A nanobody against PilL, side chain by side chain

The starting design was a nanobody of 115 residues that lay with its CDR3 loop along a strand of the target, the bacterial integrating conjugative element protein PilL of the PFGI-1 class.

The target sequence: MRNMLSKALCALLLIPAMSFAQDLSTPKPYIIDPLALYARTVYPEDVTTVGEAIRYLLEPTGYQLVTAYPAPSDAISLVNQRIPPIAKVHRTMPVIDAVQLLIGLDNWVVIDRNHKLISVSEKKS

The starting nanobody: QLQLVESGGGLVQAGGSMRLSCAASRNLDDDAMGWHRQAPGKQRELVAKISRGGTEYADSVKGRFTISRDNTKNTVYLQMNSLKVEDTAVYYCAAEIARRNQLYWGQGTQVTVSS

The predicted pose of the binder on its target:
Amino acid sequence: MRNMLSKALCALLLIPAMSFAQDLSTPKPYIIDPLALYARTVYPEDVTTVGEAIRYLLEPTGYQLVTAYPAPSDAISLVNQRIPPIAKVHRTMPVIDAVQLLIGLDNWVVIDRNHKLISVSEKKS
Amino acid sequence: QLQLVESGGGLVQAGGSMRLSCAASRNLDDDAMGWHRQAPGKQRELVAKISRGGTEYADSVKGRFTISRDNTKNTVYLQMNSLKVEDTAVYYCAAEIARRNQLYWGQGTQVTVSS
């Protein structure tokens, strides 16, 4: 029993060679914008804040939400708000539009494509 | 999809000059473009912005820095003169696409001013 489970675990560890082969699936010169890919605006029950929802949406994109250095200083206050009810409508839309919906139209979605970073900031008049 | 490519940073002695360039992958004549900077452990701050309404500068750089735009090259420039040690930072090109509520930052270029 224990040896079969250990052999299965060793076989799973050998799968990293297949994971290495998966790196070959990234076509560099014409990579589709990951933020333009469609996602559903349905969040797990334990996701209750704007920041948690953004991280959930960003997971398959390779982008990271940043709220401290080098993010805008007001990012943390925005991401700690509760998910607004309008953002919980079961829709399918681009990831970037879902992020905008979570933060509202009065705020910037801040994009660093080179480091694959997303943040948020208030639009200041 | 918009891309911003910065160039021109590096090491310079105090009192010296440097020009930063930022090339956009498409026409941004109707959008605002500019430069922000961030020293380690500090907040990112606006340095200069250019739009159809004119130019805007941080008080700390007025008279020393000049922002300009070449629409034929989709490029914005920051001419930095009379550089001071406190100008040392990573400088980020930025594009404000107000119609889309999107603010793009470039990869950043290091400017280091030595005494």

All structures and binding effects here were computed rather than measured, and may be mistaken. Numbering runs sequentially along each chain and follows no antibody scheme.

The binder's N101 and L103 in CDR3, and W105 in the framework beyond, made backbone hydrogen bonds with the target strand at V109 and I111. Nearby binder side chains rested against the target's I96, W108, V110 and I111, a largely hydrophobic surface bordered by charged residues. Each candidate was made from the best design so far, the incumbent, and compared with it.

The first candidate, L103P in CDR3, was predicted to bind far less strongly. The leucine had touched target W108 and V110 while its backbone paired with V109 and I111; with proline, no reliable pose emerged. Proline has no amide hydrogen to donate, so it plausibly broke that pairing.

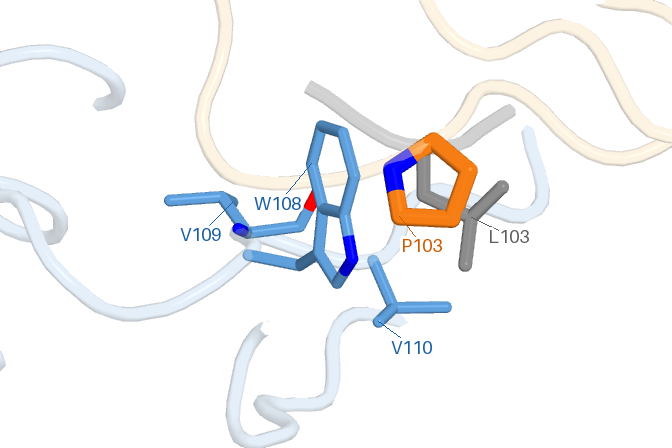
L103P, laid onto the earlier pose, with the old side chain in gray, the new one in orange, and target W108, V109 and V110 in blue. Only one of the repeated predictions is pictured each time, with dashes for its possible hydrogen bonds; the text goes by what most predictions agree on, which may be fewer bonds.

In the N101Q variant, predicted binding was far weaker than in the incumbent. The asparagine had nestled against target Q100 and K123, hydrogen-bonding to the lysine, and the variant could not be placed with confidence. Glutamine carries the same amide one carbon farther out, which suggests little room for extra length.

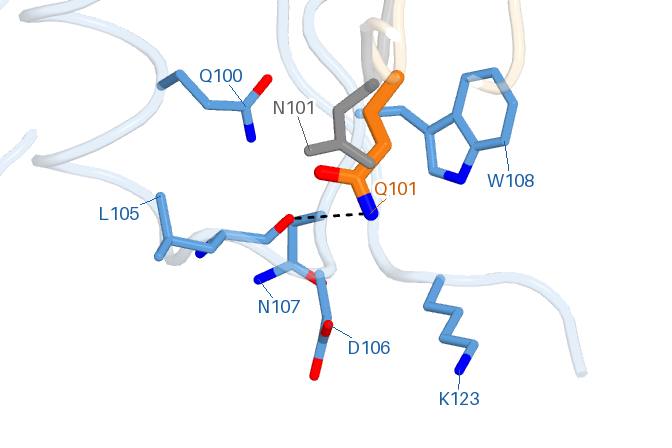
N101Q with target Q100, L105, D106, N107, W108 and K123.

Computed affinity after Y104R, at the end of CDR3, stood far below the incumbent's. The tyrosine had lain against target I111 and R113, whereas arginine left the binding mode uncertain. A positive charge probably suited neither the hydrophobic neighbor nor the positive one.

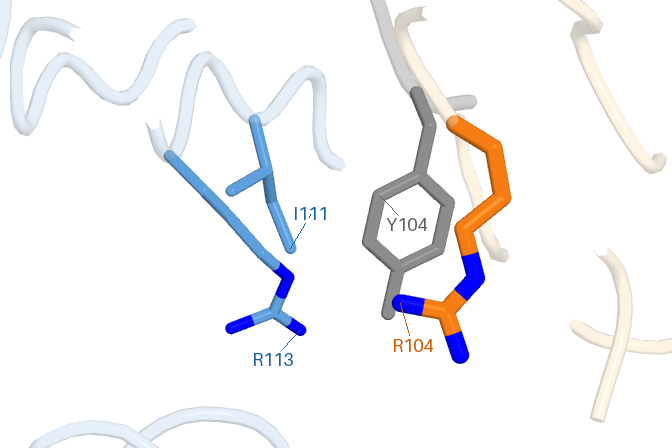
Y104R with target I111 and R113.

On this prediction, N101Y together with L103S would make binding much weaker. Both positions had paired with the target strand, and no dependable pose remained. Tyrosine may have crowded one site while serine left target W108 and V110 uncovered, but their effects could not be separated.

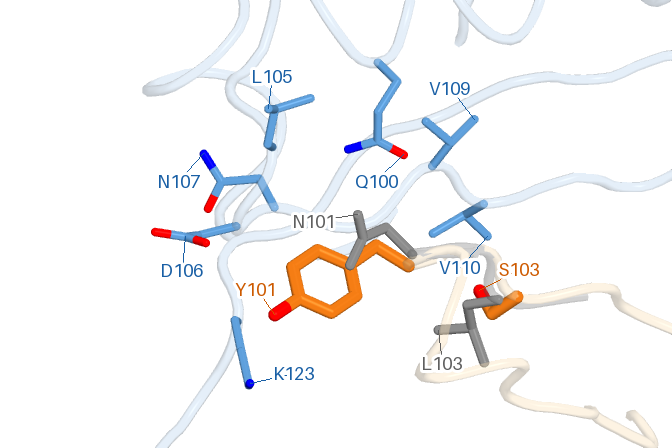
N101Y and L103S with target Q100, L105, D106, N107, V109, V110 and K123.

L103Q kept predicted binding about steady. Like leucine, glutamine rested on target W108 and V110 and preserved the backbone bonds. A neutral polar side chain was apparently acceptable while it still covered that surface, but without a gain, leucine stayed.

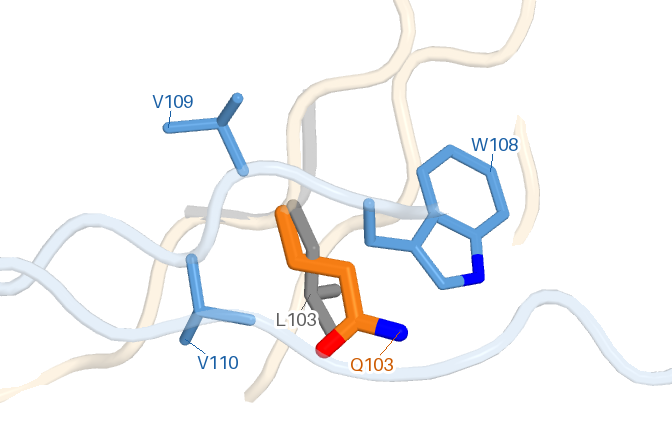
L103Q with target W108, V109 and V110.

The L103R candidate was modelled as a weaker binder. The backbone bonds survived, but the side chain left target W108 and V110, a likely reason for the decline. Elsewhere, binder Q43 lost target S73, while binder Q1 reached target D33 and binder R100 formed a salt bridge with target D97, gains that evidently did not compensate.

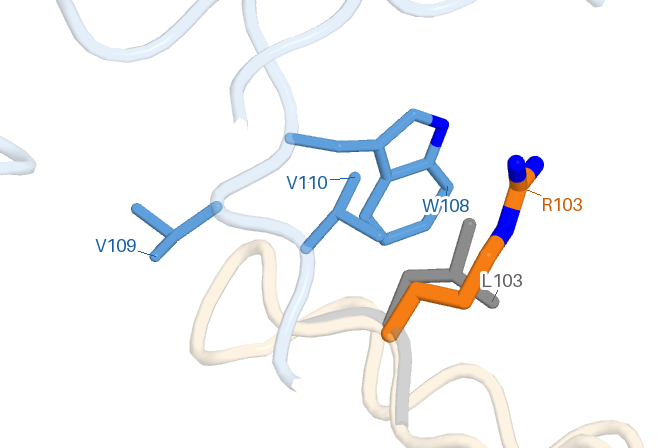
L103R with target W108, V109 and V110.

The Q102E variant, also in CDR3, was predicted to bind more strongly, and it became the incumbent. Glutamate kept the glutamine's contacts with target I96 and I111, although it brought a negative charge close to target D97. Binder R100 gained a salt bridge with that same aspartate, and binder Y104 lost contact with target R113. The bridge may have outweighed the repulsion, but it had also appeared with L103R, so the contacts offered only a partial explanation.

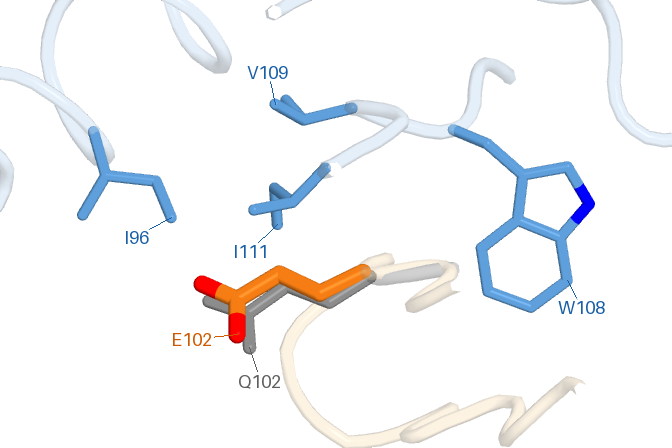
Q102E with target I96, W108, V109 and I111.

With Y104R on this new background, the modelled association was far weaker than in the incumbent. The tyrosine had by now been resting only on target I111, yet arginine again gave no trustworthy pose. Covering that isoleucine may have been the ring's more important job.

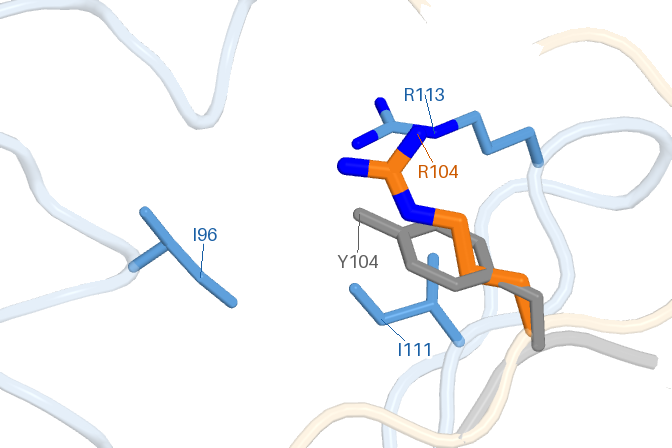
Y104R with target I96, I111 and R113.

Expected affinity after L103Y with Y104F stood below the incumbent's. The new tyrosine retained the leucine's contacts, and the phenylalanine kept target I111 and added R113, but binder E102 slipped off target I96. That loss, the added hydroxyl at 103 or the missing one at 104 could each have contributed.

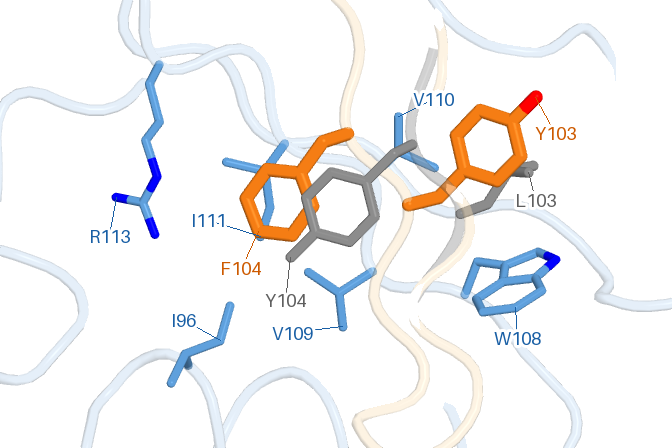
L103Y and Y104F with target I96, W108, V109, V110, I111 and R113.

The CDR3 pair R100I and Y104W would, by prediction, weaken binding. Tryptophan still lay against target I111, but isoleucine gave up the salt bridge to target D97 and only grazed target Q100. Binder L2 also lost its backbone hydrogen bond to target R113, which binder Q1 now touched. The missing bridge was a plausible cost, although neither replacement was tested alone.

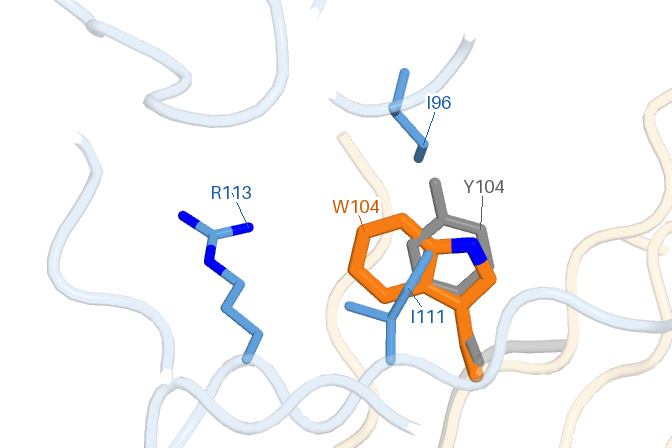
Y104W with target I96, I111 and R113.

R52G in CDR2, combined with N101G, held computed binding roughly steady, and neither was carried forward. Position 52 had no lasting target contact before or after. Glycine at 101 lost target Q100 and K123 but kept the backbone bond to V109, while binder Q1 and Y104 both gained contact with target R113. Set beside N101Q, this suggested that the site tolerated losing a side chain better than lengthening one.

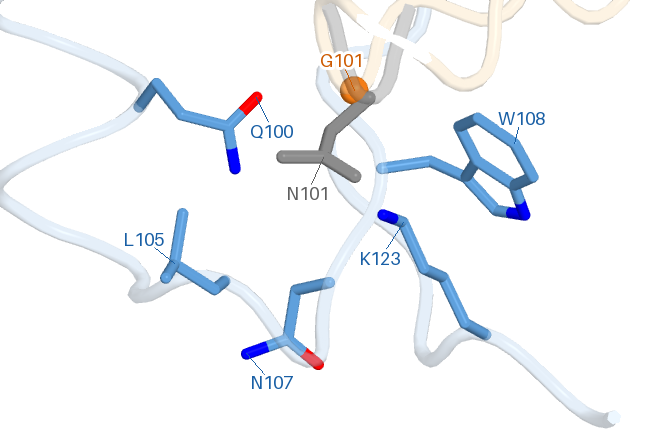
N101G with target Q100, L105, N107, W108 and K123.

As a variant of the incumbent, Y104K was predicted to be a much weaker binder. Exchanging the ring on target I111 for lysine left no convincing pose. As with arginine, the likely trouble was lost aromatic packing, a positive charge near target R113, or both.

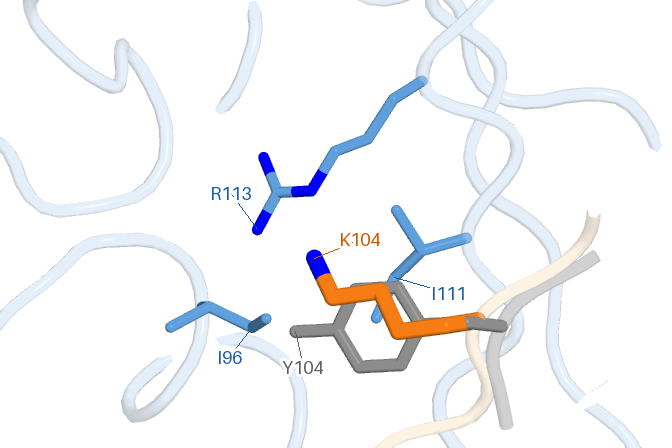
Y104K, laid onto the earlier pose, with target I96, I111 and R113.

The A98D variant in CDR3 was expected to bind more strongly. Alanine had only brushed target W108 and K123, whereas aspartate formed a salt bridge with the lysine. No other contacts changed, so the gain likely came from giving a nearly idle position a complementary charge. A98D joined Q102E in the incumbent.

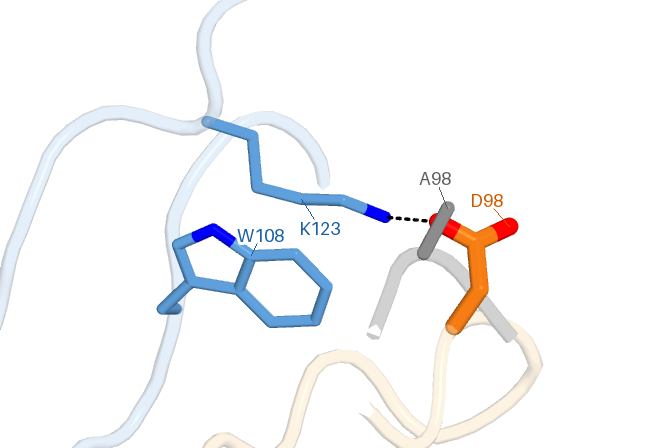
A98D with target W108 and K123.

In the candidate combining G53V in CDR2 with L103F, predicted binding was stronger than in the incumbent, and both replacements were kept. Neither residue at 53 had a steady target contact. Phenylalanine preserved the backbone pairing and sat on target W108 and V110, while binder W105 came off V110. A broad nonpolar ring may have matched the target tryptophan better than leucine did, though a contribution from G53V could not be excluded.

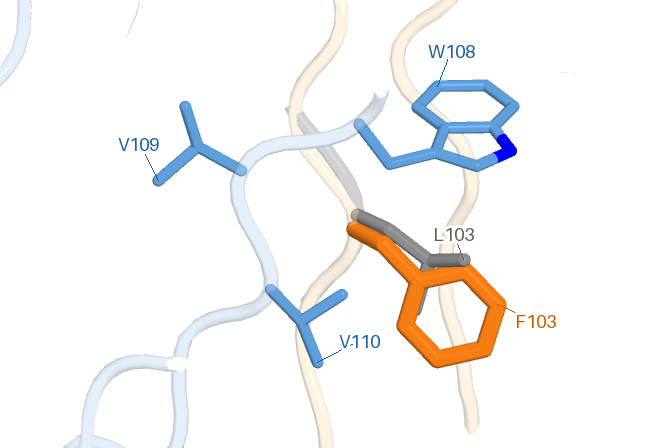
L103F with target W108, V109 and V110.

Modelled affinity after E96F, in CDR3, fell far below the incumbent's. The glutamate had leaned on target W108, and the variant had no reliable placement. With binder F103 already against that tryptophan, there may have been no space for another ring.

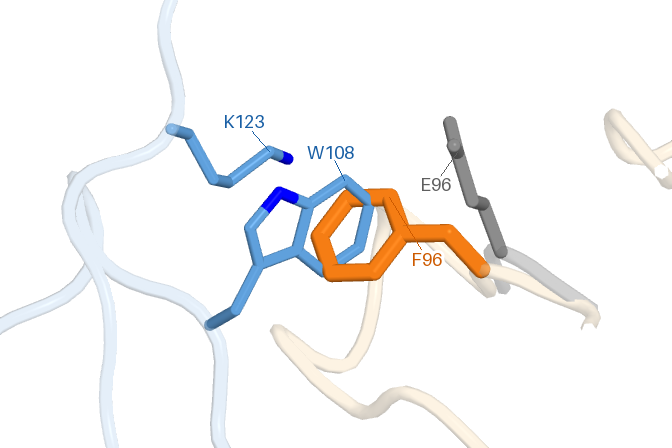
E96F, laid onto the earlier pose, with target W108 and K123.

On this prediction, the neighboring replacement I97R would make binding weaker. Old and new side chains alike scarcely reached target W108. Binder Q43 and R44 in the framework gained contacts with target Y69, while binder N101 lost its packing against target K123. The direct contacts did not explain the decline, which may have reflected a shift in the loop.

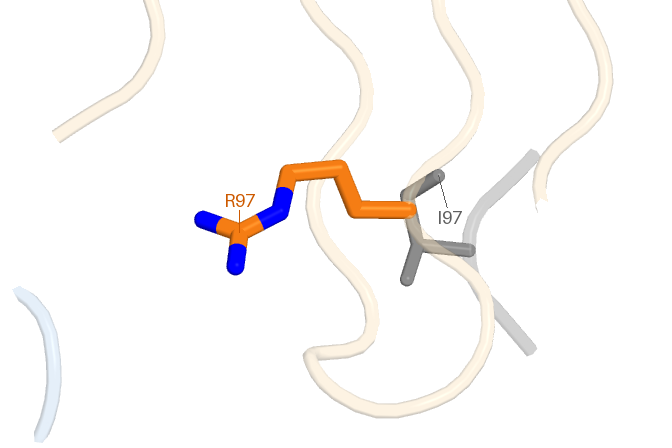
I97R, with no target residue close enough to be drawn.

F103V lowered predicted binding. Valine kept the backbone bonds and still touched target W108 and V110. Binder Y104 and W105 regained target R113 and V110, respectively, and binder N101 stopped packing against target K123. The smaller side chain presumably covered the patch less fully, and since V53 remained in the binder, this supported a role for the phenylalanine itself.

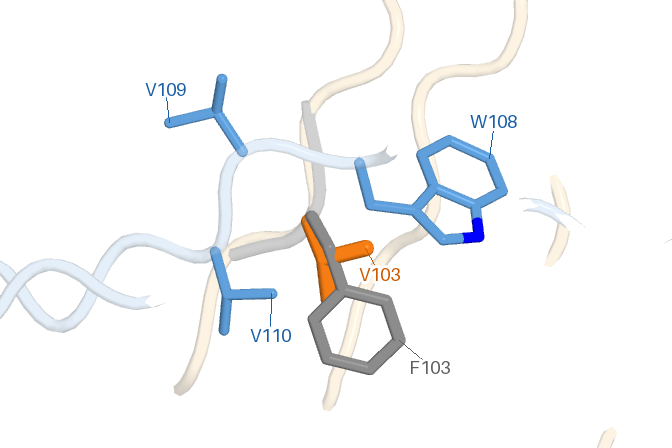
F103V with target W108, V109 and V110.

The candidate carrying N101D and F103I was computed to be a far weaker binder, and its pose was unresolved. In the incumbent, the asparagine had hydrogen-bonded to the backbone of target L105 as well as to K123. Aspartate's side chain lacks the amide's hydrogen bond donor, and isoleucine removed the ring from target W108 and V110, so either or both could have been responsible.

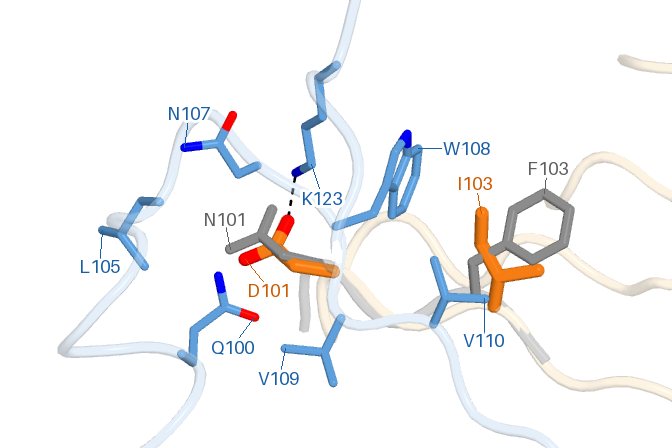
N101D and F103I with target Q100, L105, N107, W108, V109, V110 and K123.

The best design overall carried G53V, A98D, Q102E and L103F. It was predicted to bind far better than the starting nanobody, with a confidently modelled interface.

Its sequence: QLQLVESGGGLVQAGGSMRLSCAASRNLDDDAMGWHRQAPGKQRELVAKISRVGTEYADSVKGRFTISRDNTKNTVYLQMNSLKVEDTAVYYCAAEIDRRNEFYWGQGTQVTVSS

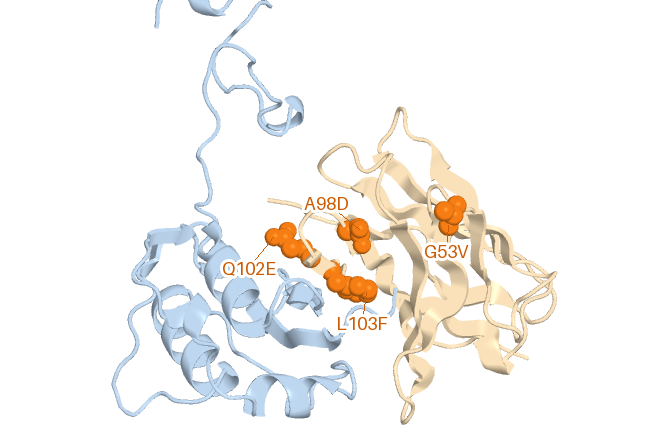
The whole final complex, with the target in pale blue, the binder in pale orange and the side chains that differ from the start as orange spheres.

For this target, the predictions favored a binder whose backbone at 101, 103 and 105 paired with the strand at target V109 and I111. Along that stretch they preferred phenylalanine at binder 103, over target W108 and V110, and tyrosine at binder 104, against target I111. Binder 101 did best with a small neutral residue, either asparagine or, in one paired replacement, glycine.

Around that core, they favored charges that met a partner: binder D98 with target K123, and binder R100 with target D97. Glutamate did better than glutamine at binder 102, on target I96 and I111, despite the nearby like charge, and the binder's E96 and I97 were best left alone among the options tried. The binder replacements they argued against were proline, arginine or valine at 103, a longer side chain at 101, phenylalanine at 96, and a positive charge at 97 or 104.